Designing a minibinder against a Streptomyces ATP-binding protein

A binding site that mixes oily and charged groups poses a chemical problem: the binder must cover the nonpolar surface without stranding a charge away from water. The target here, an ATP-binding protein from Streptomyces, offers such a site, mostly on helices, where a tryptophan, a histidine and several small nonpolar residues lie among acidic and basic ones.

Target sequence: MMPTSVLSGLQAGTLLIAIGPGGAGKSTFAAKAAECGMVVVCLDTLRQEVSGDAGDQAATPAAVERQNELLASHLSAGTSIYLDSTNVEPHVRAALVKRARAHGRPIVALRFLPTLDTCRARNAARPANRRVPDEVLAWQHALTHEATVQALLAEGFSAAHDATG

Starting binder, 89 residues: MTILEVFEKVFKKLKSPEDLVELIEELKKELAPFFGEDEYEPFEKAKEIFEYLFFESILAAIENDDDGLSEDDIKMFADRFIKIFEALK

Predicted starting complex, target first:
Amino acid sequence: MMPTSVLSGLQAGTLLIAIGPGGAGKSTFAAKAAECGMVVVCLDTLRQEVSGDAGDQAATPAAVERQNELLASHLSAGTSIYLDSTNVEPHVRAALVKRARAHGRPIVALRFLPTLDTCRARNAARPANRRVPDEVLAWQHALTHEATVQALLAEGFSAAHDATG
Amino acid sequence: MTILEVFEKVFKKLKSPEDLVELIEELKKELAPFFGEDEYEPFEKAKEIFEYLFFESILAAIENDDDGLSEDDIKMFADRFIKIFEALK
């Protein structure tokens, strides 16, 4: 399925989450989501805002708190959201499903699954403070493979799609 | 004391997101005696990778469970740390 076809089929007020490693194309897609009227929430941007450094993992608790405040506000208002974060861990997705459900909103997954070499090349092209260790990319890529469409539906997503790229 | 028992000791204290950074620093200190001087570089790298990969997951696990991290979750995070370290050394 083409990623833009996913956008045209979404119910208003949907929480659309990206799933994928760093460098997989999640942020490139964010521009298209914004053009369709979705609010973009990005954990890297929030980490930058709370600490001045998007790569500072000590800032992750504060950035996640801010993300959760934004999600609650937009889910309550019925605003369509694109969550531009890796979301590769099942515990993270379970918390997102719980939040969407608590507000009666659909949650949809868009899985970004380019080759690991593609992710590595894109990561190497990033500014130094946004690069992640290669072992992190490899782990995230493997977790994305494990997050099959079938597994995501069983986790409680209303729909799950693979992105083309 | 085993690596798992260190994780259990420290992560049982983790009740809210505000505690994570302090408790991770405690975890790092408590783990250090398990690793000799020839293991310091892979140990330091393993700690960095663990934080990058799993801080969000730890926070989500706390959010999902009224009583903090379960024993199964703590074992999972300990096993993940060990797996990362073994791959690096």

All structures and binding outcomes here are computed predictions, not measurements. The binder meets the target mainly through its third and fourth helices. Each variant makes one or two substitutions in the best binder so far, called the template, and is compared with it.

The first variant combines F54G and K83V. Binder Phe54, in helix 3, packs against target Glu89 and Trp139, while Lys83, in helix 4, leans on the same tryptophan. The predicted effect on binding is a reduction. Val83 still reaches Trp139, but Gly54 has no lasting contact. Losing an aromatic ring for a residue that favors helices poorly is a plausible cause, though the pair is not separated. The template stays.

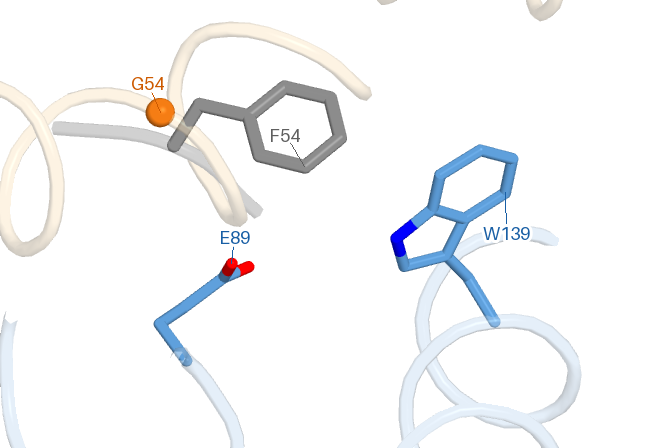
F54G beside target Glu89 and Trp139, with the old side chain in gray, the new in orange and target residues in blue. Only one of the repeated predictions is pictured each time, with dashes for its possible hydrogen bonds; the description keeps to bonds found in a majority of the models.

K45R and N64V alter opposite ends of helix 3. Binder Lys45 only grazes target Pro133 and Glu135, and Asn64 rests on target Ala95. Engineered into the template, the pair is predicted to tighten binding. Arg45 forms a salt bridge with Glu135, and Val64 covers both Ala94 and Ala95. Binder Glu56 also gains target Val92, while binder Glu63 and Asp66 engage target Lys98. Arginine's reach and valine's nonpolar match to the alanines could each help. This variant becomes the template, carrying both substitutions forward.

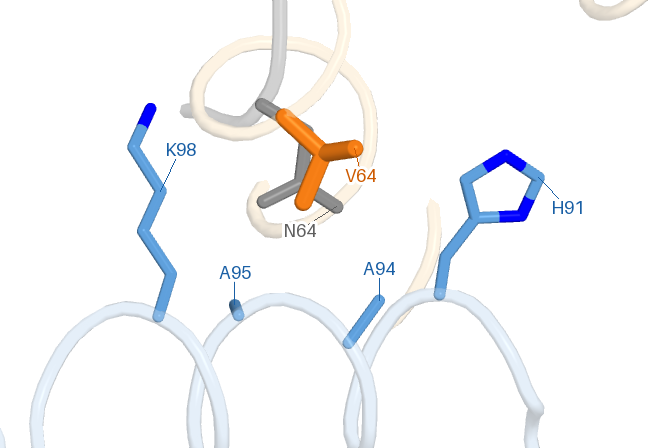
N64V with target His91, Ala94, Ala95 and Lys98.

Next come E56R and M76V. Binder Glu56 lies against target Leu43 and Val92, and Met76, in helix 4, against target His91. The model estimates that the pair diminishes binding. Arg56 keeps both neighbors and adds a hydrogen bond to target Asn87, but Val76 hardly reaches His91, and binder Asp66 loses its salt bridge. Either the charge reversal or the shorter side chain may be responsible; a new hydrogen bond is no guarantee of a net gain.

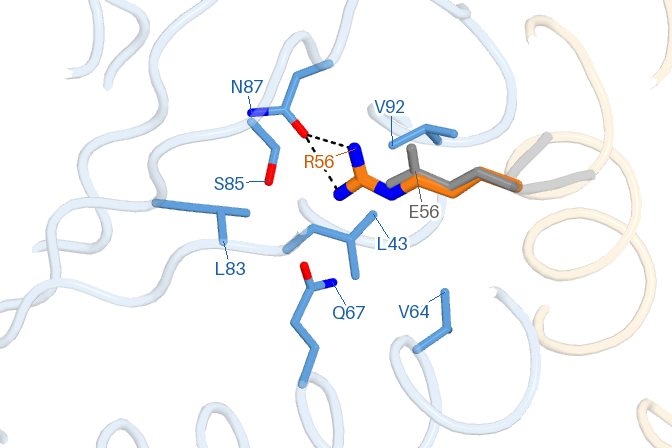
E56R among target residues including Leu43, Asn87 and Val92.

E63S replaces a helix 3 glutamate that forms a salt bridge with target Arg99 and a backbone hydrogen bond with target Lys98. With it, the binder likely ranks below the template. Ser63 makes neither interaction and only brushes target Ala95. Serine is short and uncharged, so the loss probably reflects an acid missing from this basic patch.

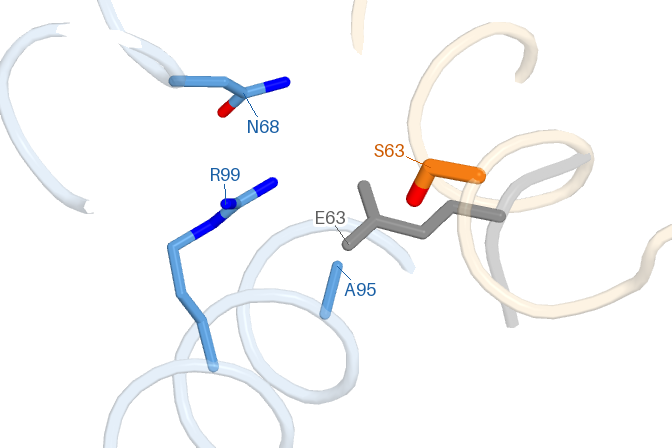
E63S near target Asn68, Ala95 and Arg99.

F54D changes only the binder phenylalanine that packs on target Glu89 and Trp139. The computed effect on binding is a large reduction. Asp54 gives up the packing and places a negative charge close to Glu89. Repulsion on top of lost nonpolar contact could explain why it fares worse than the variant containing glycine here.

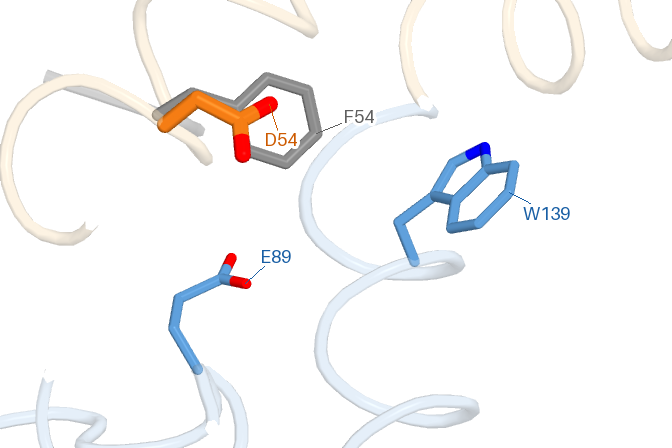
F54D with target Glu89 and Trp139.

A60M enlarges a helix 3 alanine that sits against target His91 and Val92. In the template, this substitution is predicted to loosen binding greatly. Met60 touches Val92 and Ala95 but no longer His91. The space probably suits a methyl group, leaving a longer chain to find room elsewhere.

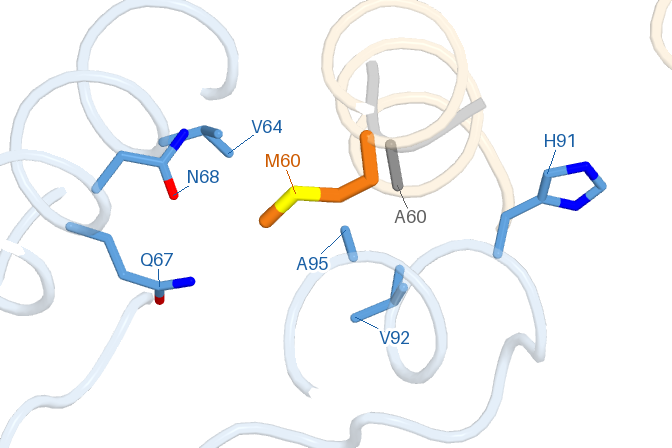
A60M among target residues including His91, Val92 and Ala95.

D73E and R80K both preserve charge in helix 4. Binder Asp73 packs against and hydrogen-bonds to target His91, while Arg80 pairs with target Glu89 and lies on Trp139. The model estimates much diminished binding. Glu73 retains the hydrogen bond without the packing, and Lys80 loses the salt bridge and scarcely meets Trp139. Lysine lacks arginine's flat, branched tip, which may matter here, although either substitution could contribute.

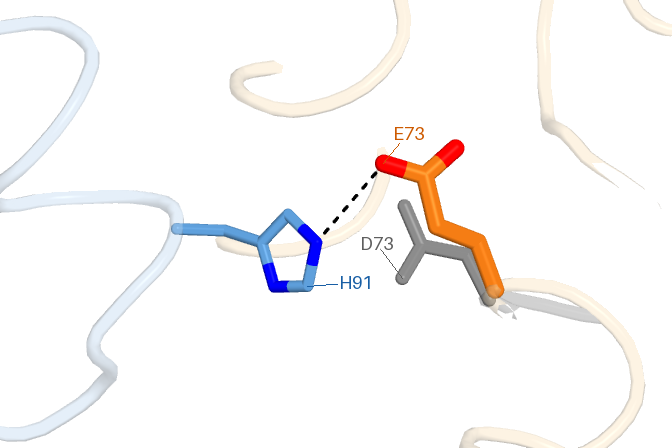
D73E next to target His91.

L53K puts a charge in place of a helix 3 leucine that packs on target Val136 and Trp139. With it, the binder likely ranks far below the template. Lys53 keeps only Trp139, and binder Phe54 and Lys83 each lose a contact. A flexible, charged chain is probably a poor substitute for leucine's compact shape on this nonpolar patch.

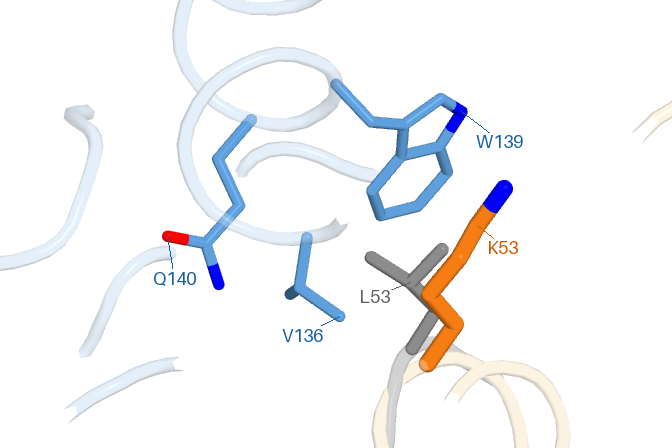
L53K with target Val136, Trp139 and Gln140.

Another variant pairs A60G with D73E. Binder Ala60 and Asp73 both contact target His91, and Ala60 also meets Val92. The predicted effect is a steep reduction in binding. The binder shifts on the target: Gly60 makes only glancing contacts, Glu73 has no stable partner, and binder Phe54 leaves target Glu89 and Trp139. Disturbing two supports of one histidine may unseat the binder, but their separate effects are unknown.

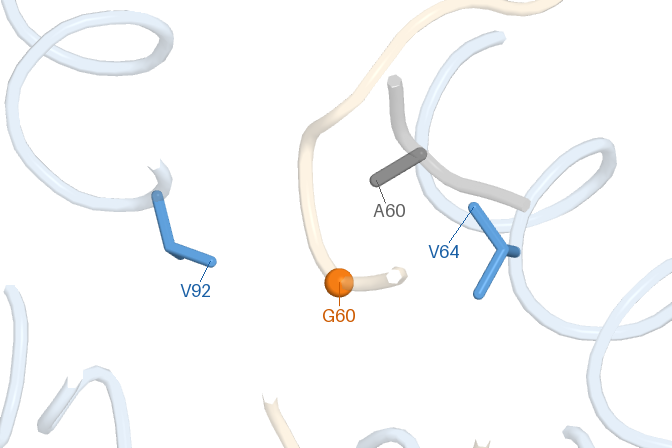
A60G near target Val64 and Val92, with the old binder laid onto the new pose.

L59F swaps in a ring for the helix 3 leucine that rests on target Thr60, Pro61 and Val64. Built into the template, it is expected to loosen binding sharply. Phe59 keeps target Val64 and reaches Glu65, but leaves Thr60 and Pro61. Both side chains are hydrophobic, so shape is the likely difficulty.

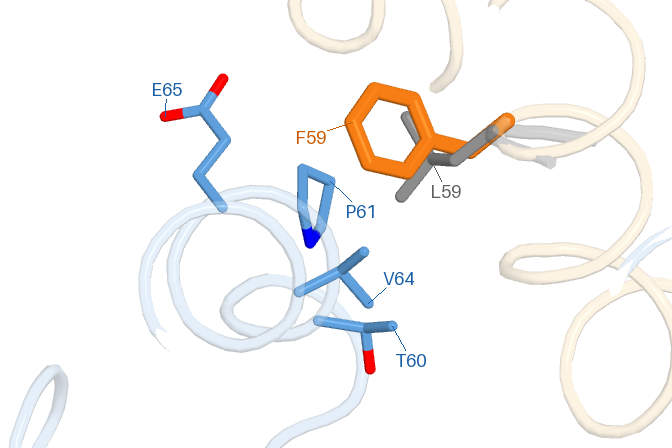
L59F with target Thr60, Pro61, Val64 and Glu65.

L53M exchanges the binder leucine on target Val136 and Trp139 for a nonpolar residue of similar size. The model estimates that binding is greatly diminished. Met53 touches the same two residues, so the contacts do not explain the result. Together with the lysine variant, it suggests that leucine's branching matters as well as its hydrophobicity.

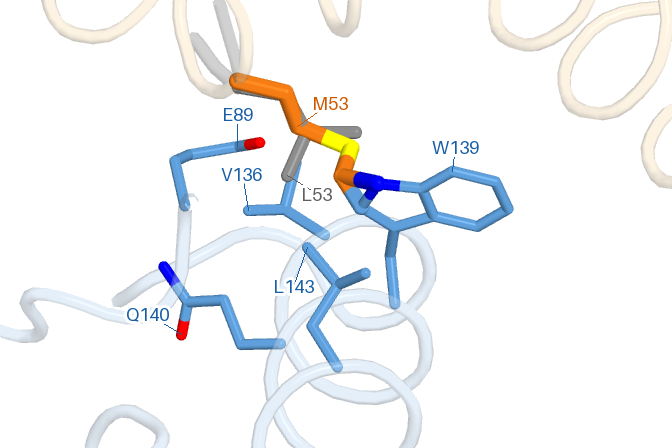
L53M among target residues including Val136, Trp139 and Gln140.

E51Y and L59R both fall in helix 3. Binder Glu51 just skims target Gln57, whereas Leu59 covers target Thr60, Pro61 and Val64. With this pair, the binder likely ranks far below the template. Tyr51 remains marginal, and Arg59 abandons the leucine's patch for a salt bridge with target Glu65. Binder Arg45 and Ile49 also lose target Glu135. The new ion pair apparently cannot repay the lost packing, though the tyrosine may share the blame.

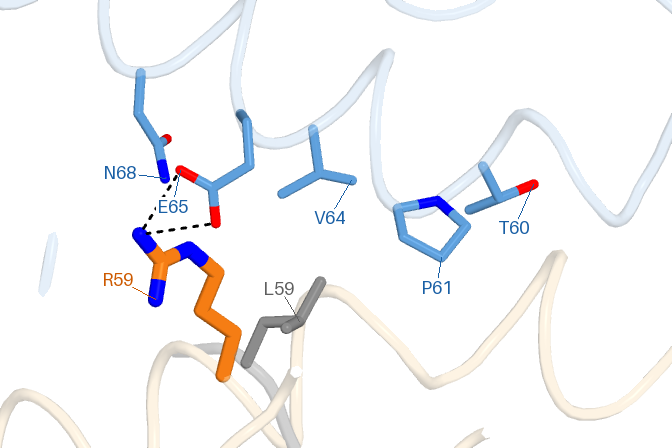
L59R among target residues including Thr60, Pro61, Val64 and Glu65.

R80Y replaces the binder arginine that links target Glu89 and Trp139. Its computed effect is a large reduction in binding. Tyr80 still packs on the tryptophan but cannot form the salt bridge, and binder Phe54 loses Trp139. Since lysine also missed the bridge, this position seems to need arginine's combination of charge, length and flat surface.

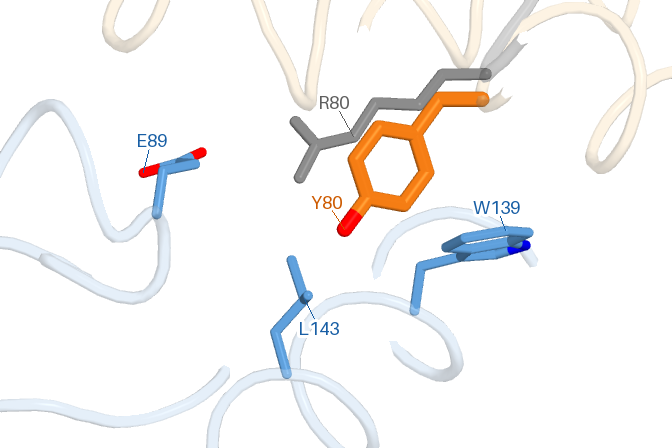
R80Y with target Glu89, Trp139 and Leu143.

D66W changes a binder loop aspartate that forms a salt bridge with target Lys98. Introduced into the template, it is predicted to loosen binding severely. Trp66 finds no consistent partner, and the binder moves, pulling Phe54 off target Glu89 and Trp139. So broad a change may reflect a bulky ring disturbing the loop more than the loss of one salt bridge.

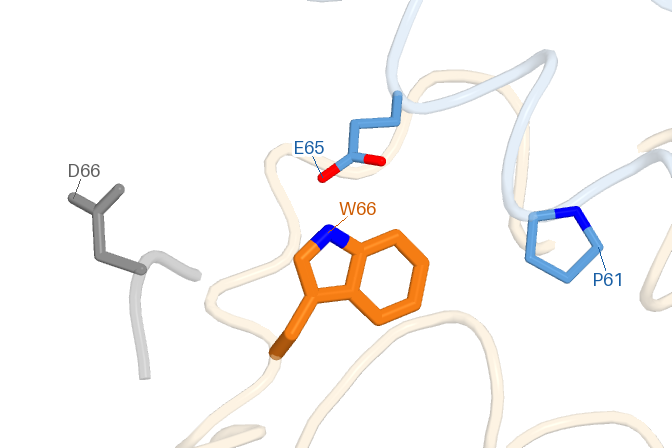
D66W with target Pro61 and Glu65, the old binder laid onto the new pose.

E56P and E63R remove two acids from helix 3. Binder Glu56 touches target Leu43 and Val92, and Glu63 engages target Lys98 and Arg99. The model estimates diminished binding. Pro56 contacts target Thr60 instead, Arg63 has no steady partner, and binder Val64 leaves the target's two alanines. Proline can strain a helix, and arginine is ill suited to a basic patch, so both are plausible causes.

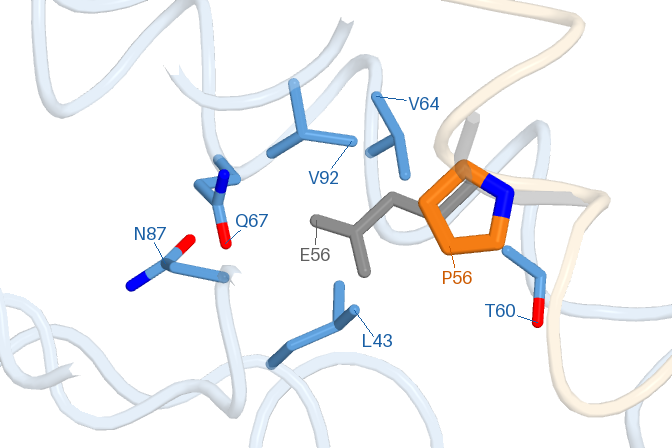
E56P among target residues including Leu43, Thr60 and Val92.

L59S and A60S make adjacent binder positions polar. Leu59 covers target Thr60, Pro61 and Val64, and Ala60 meets target His91 and Val92. With both serines, the binder likely ranks far below the template. Ser59 retains only target Val64, and Ser60 only Val92. Small hydroxyl groups probably cover this surface poorly, in keeping with the lost packing in other variants at both positions.

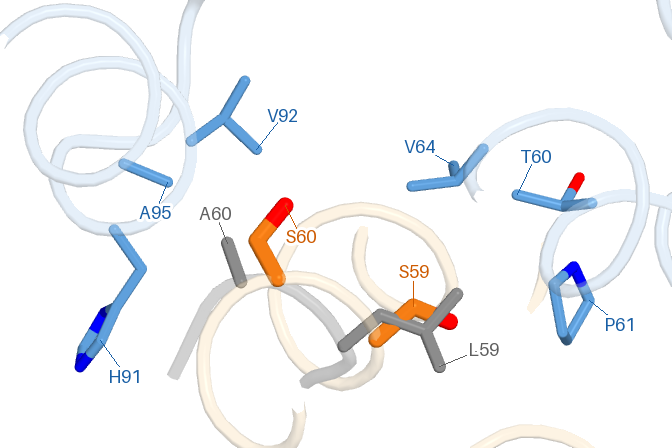
L59S and A60S with target residues including Thr60, Pro61, Val64, His91 and Val92.

I49K and F54R put positive charges near target acids. Binder Ile49 packs on target Glu135, and Phe54 on target Glu89 and Trp139. The predicted effect is a large reduction in binding. Both new residues form salt bridges, Lys49 with Glu135 and Arg54 with Glu89, but binder positions 54 and 83 lose Trp139. Charged groups must shed water to pair, and here they likely return less than the nonpolar packing did. Neither substitution is isolated.

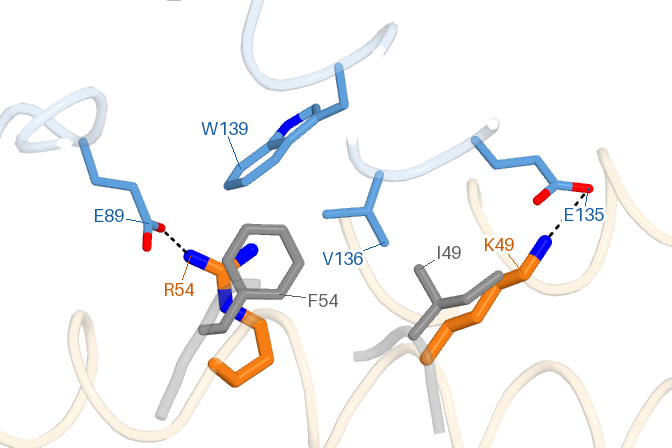
I49K and F54R with target Glu89, Glu135, Val136 and Trp139.

Y52I replaces a helix 3 tyrosine that contacts target Gln57, Val132, Pro133 and Val136. Engineered into the template, it is predicted to tighten binding. Ile52 keeps all but Val132, while binder Glu51 settles against Gln57 and Leu53 gains target Gln140. The smaller side chain may let the helix sit closer. Binder Glu63 and Asp66 lose their links to target Lys98, which suggests those are dispensable. This variant becomes the template.

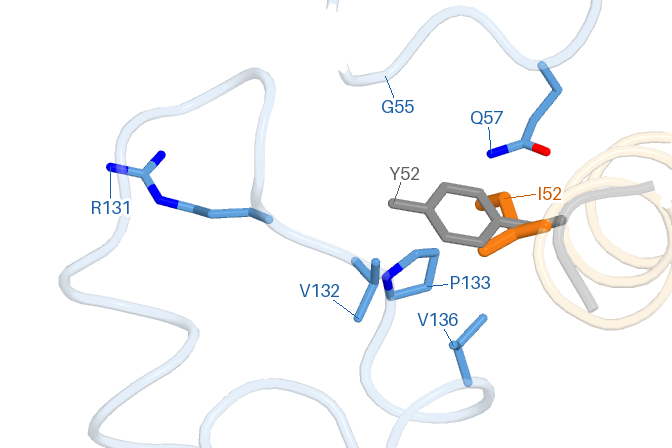
Y52I among target residues including Gln57, Val132, Pro133 and Val136.

The best design overall carries K45R, Y52I and N64V. It is predicted to bind far better than the starting binder, and its interface is modelled with confidence.

Final sequence: MTILEVFEKVFKKLKSPEDLVELIEELKKELAPFFGEDEYEPFERAKEIFEILFFESILAAIEVDDDGLSEDDIKMFADRFIKIFEALK

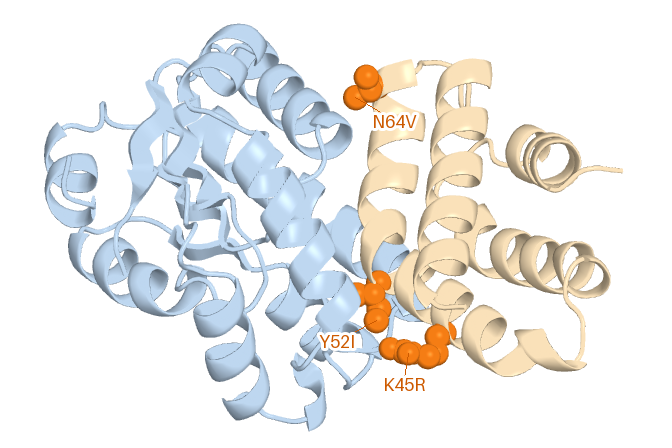
The final complex, with the target in pale blue, the binder in pale orange and the side chains that differ from the start as orange spheres.

The predictions favor a closely fitted nonpolar face on binder helix 3. That means leucine at 53 for target Val136 and Trp139, phenylalanine at 54 for Glu89 and Trp139, leucine at 59 for Thr60, Pro61 and Val64, and alanine at 60 for His91 and Val92. At 52, compact isoleucine is preferred to tyrosine beside target Pro133 and Val136.

Around that face, they favor binder Arg80 bridging target Glu89 and Trp139, an acid at 63 facing target Arg99, and aspartate retained in the loop at 66. Binder Arg45 near target Glu135 and Val64 on target Ala94 and Ala95 are supported as a pair. Keeping binder Asp73 and Met76 on target His91 looks prudent, though neither was changed alone.

The predictions argue against trading nonpolar packing for salt bridges, placing an acid beside target Glu89, or adding bulk at binder positions 59, 60 and 66. Even chemically similar replacements can be costly here, because this target appears to select for side-chain shape as much as for charge or hydrophobicity.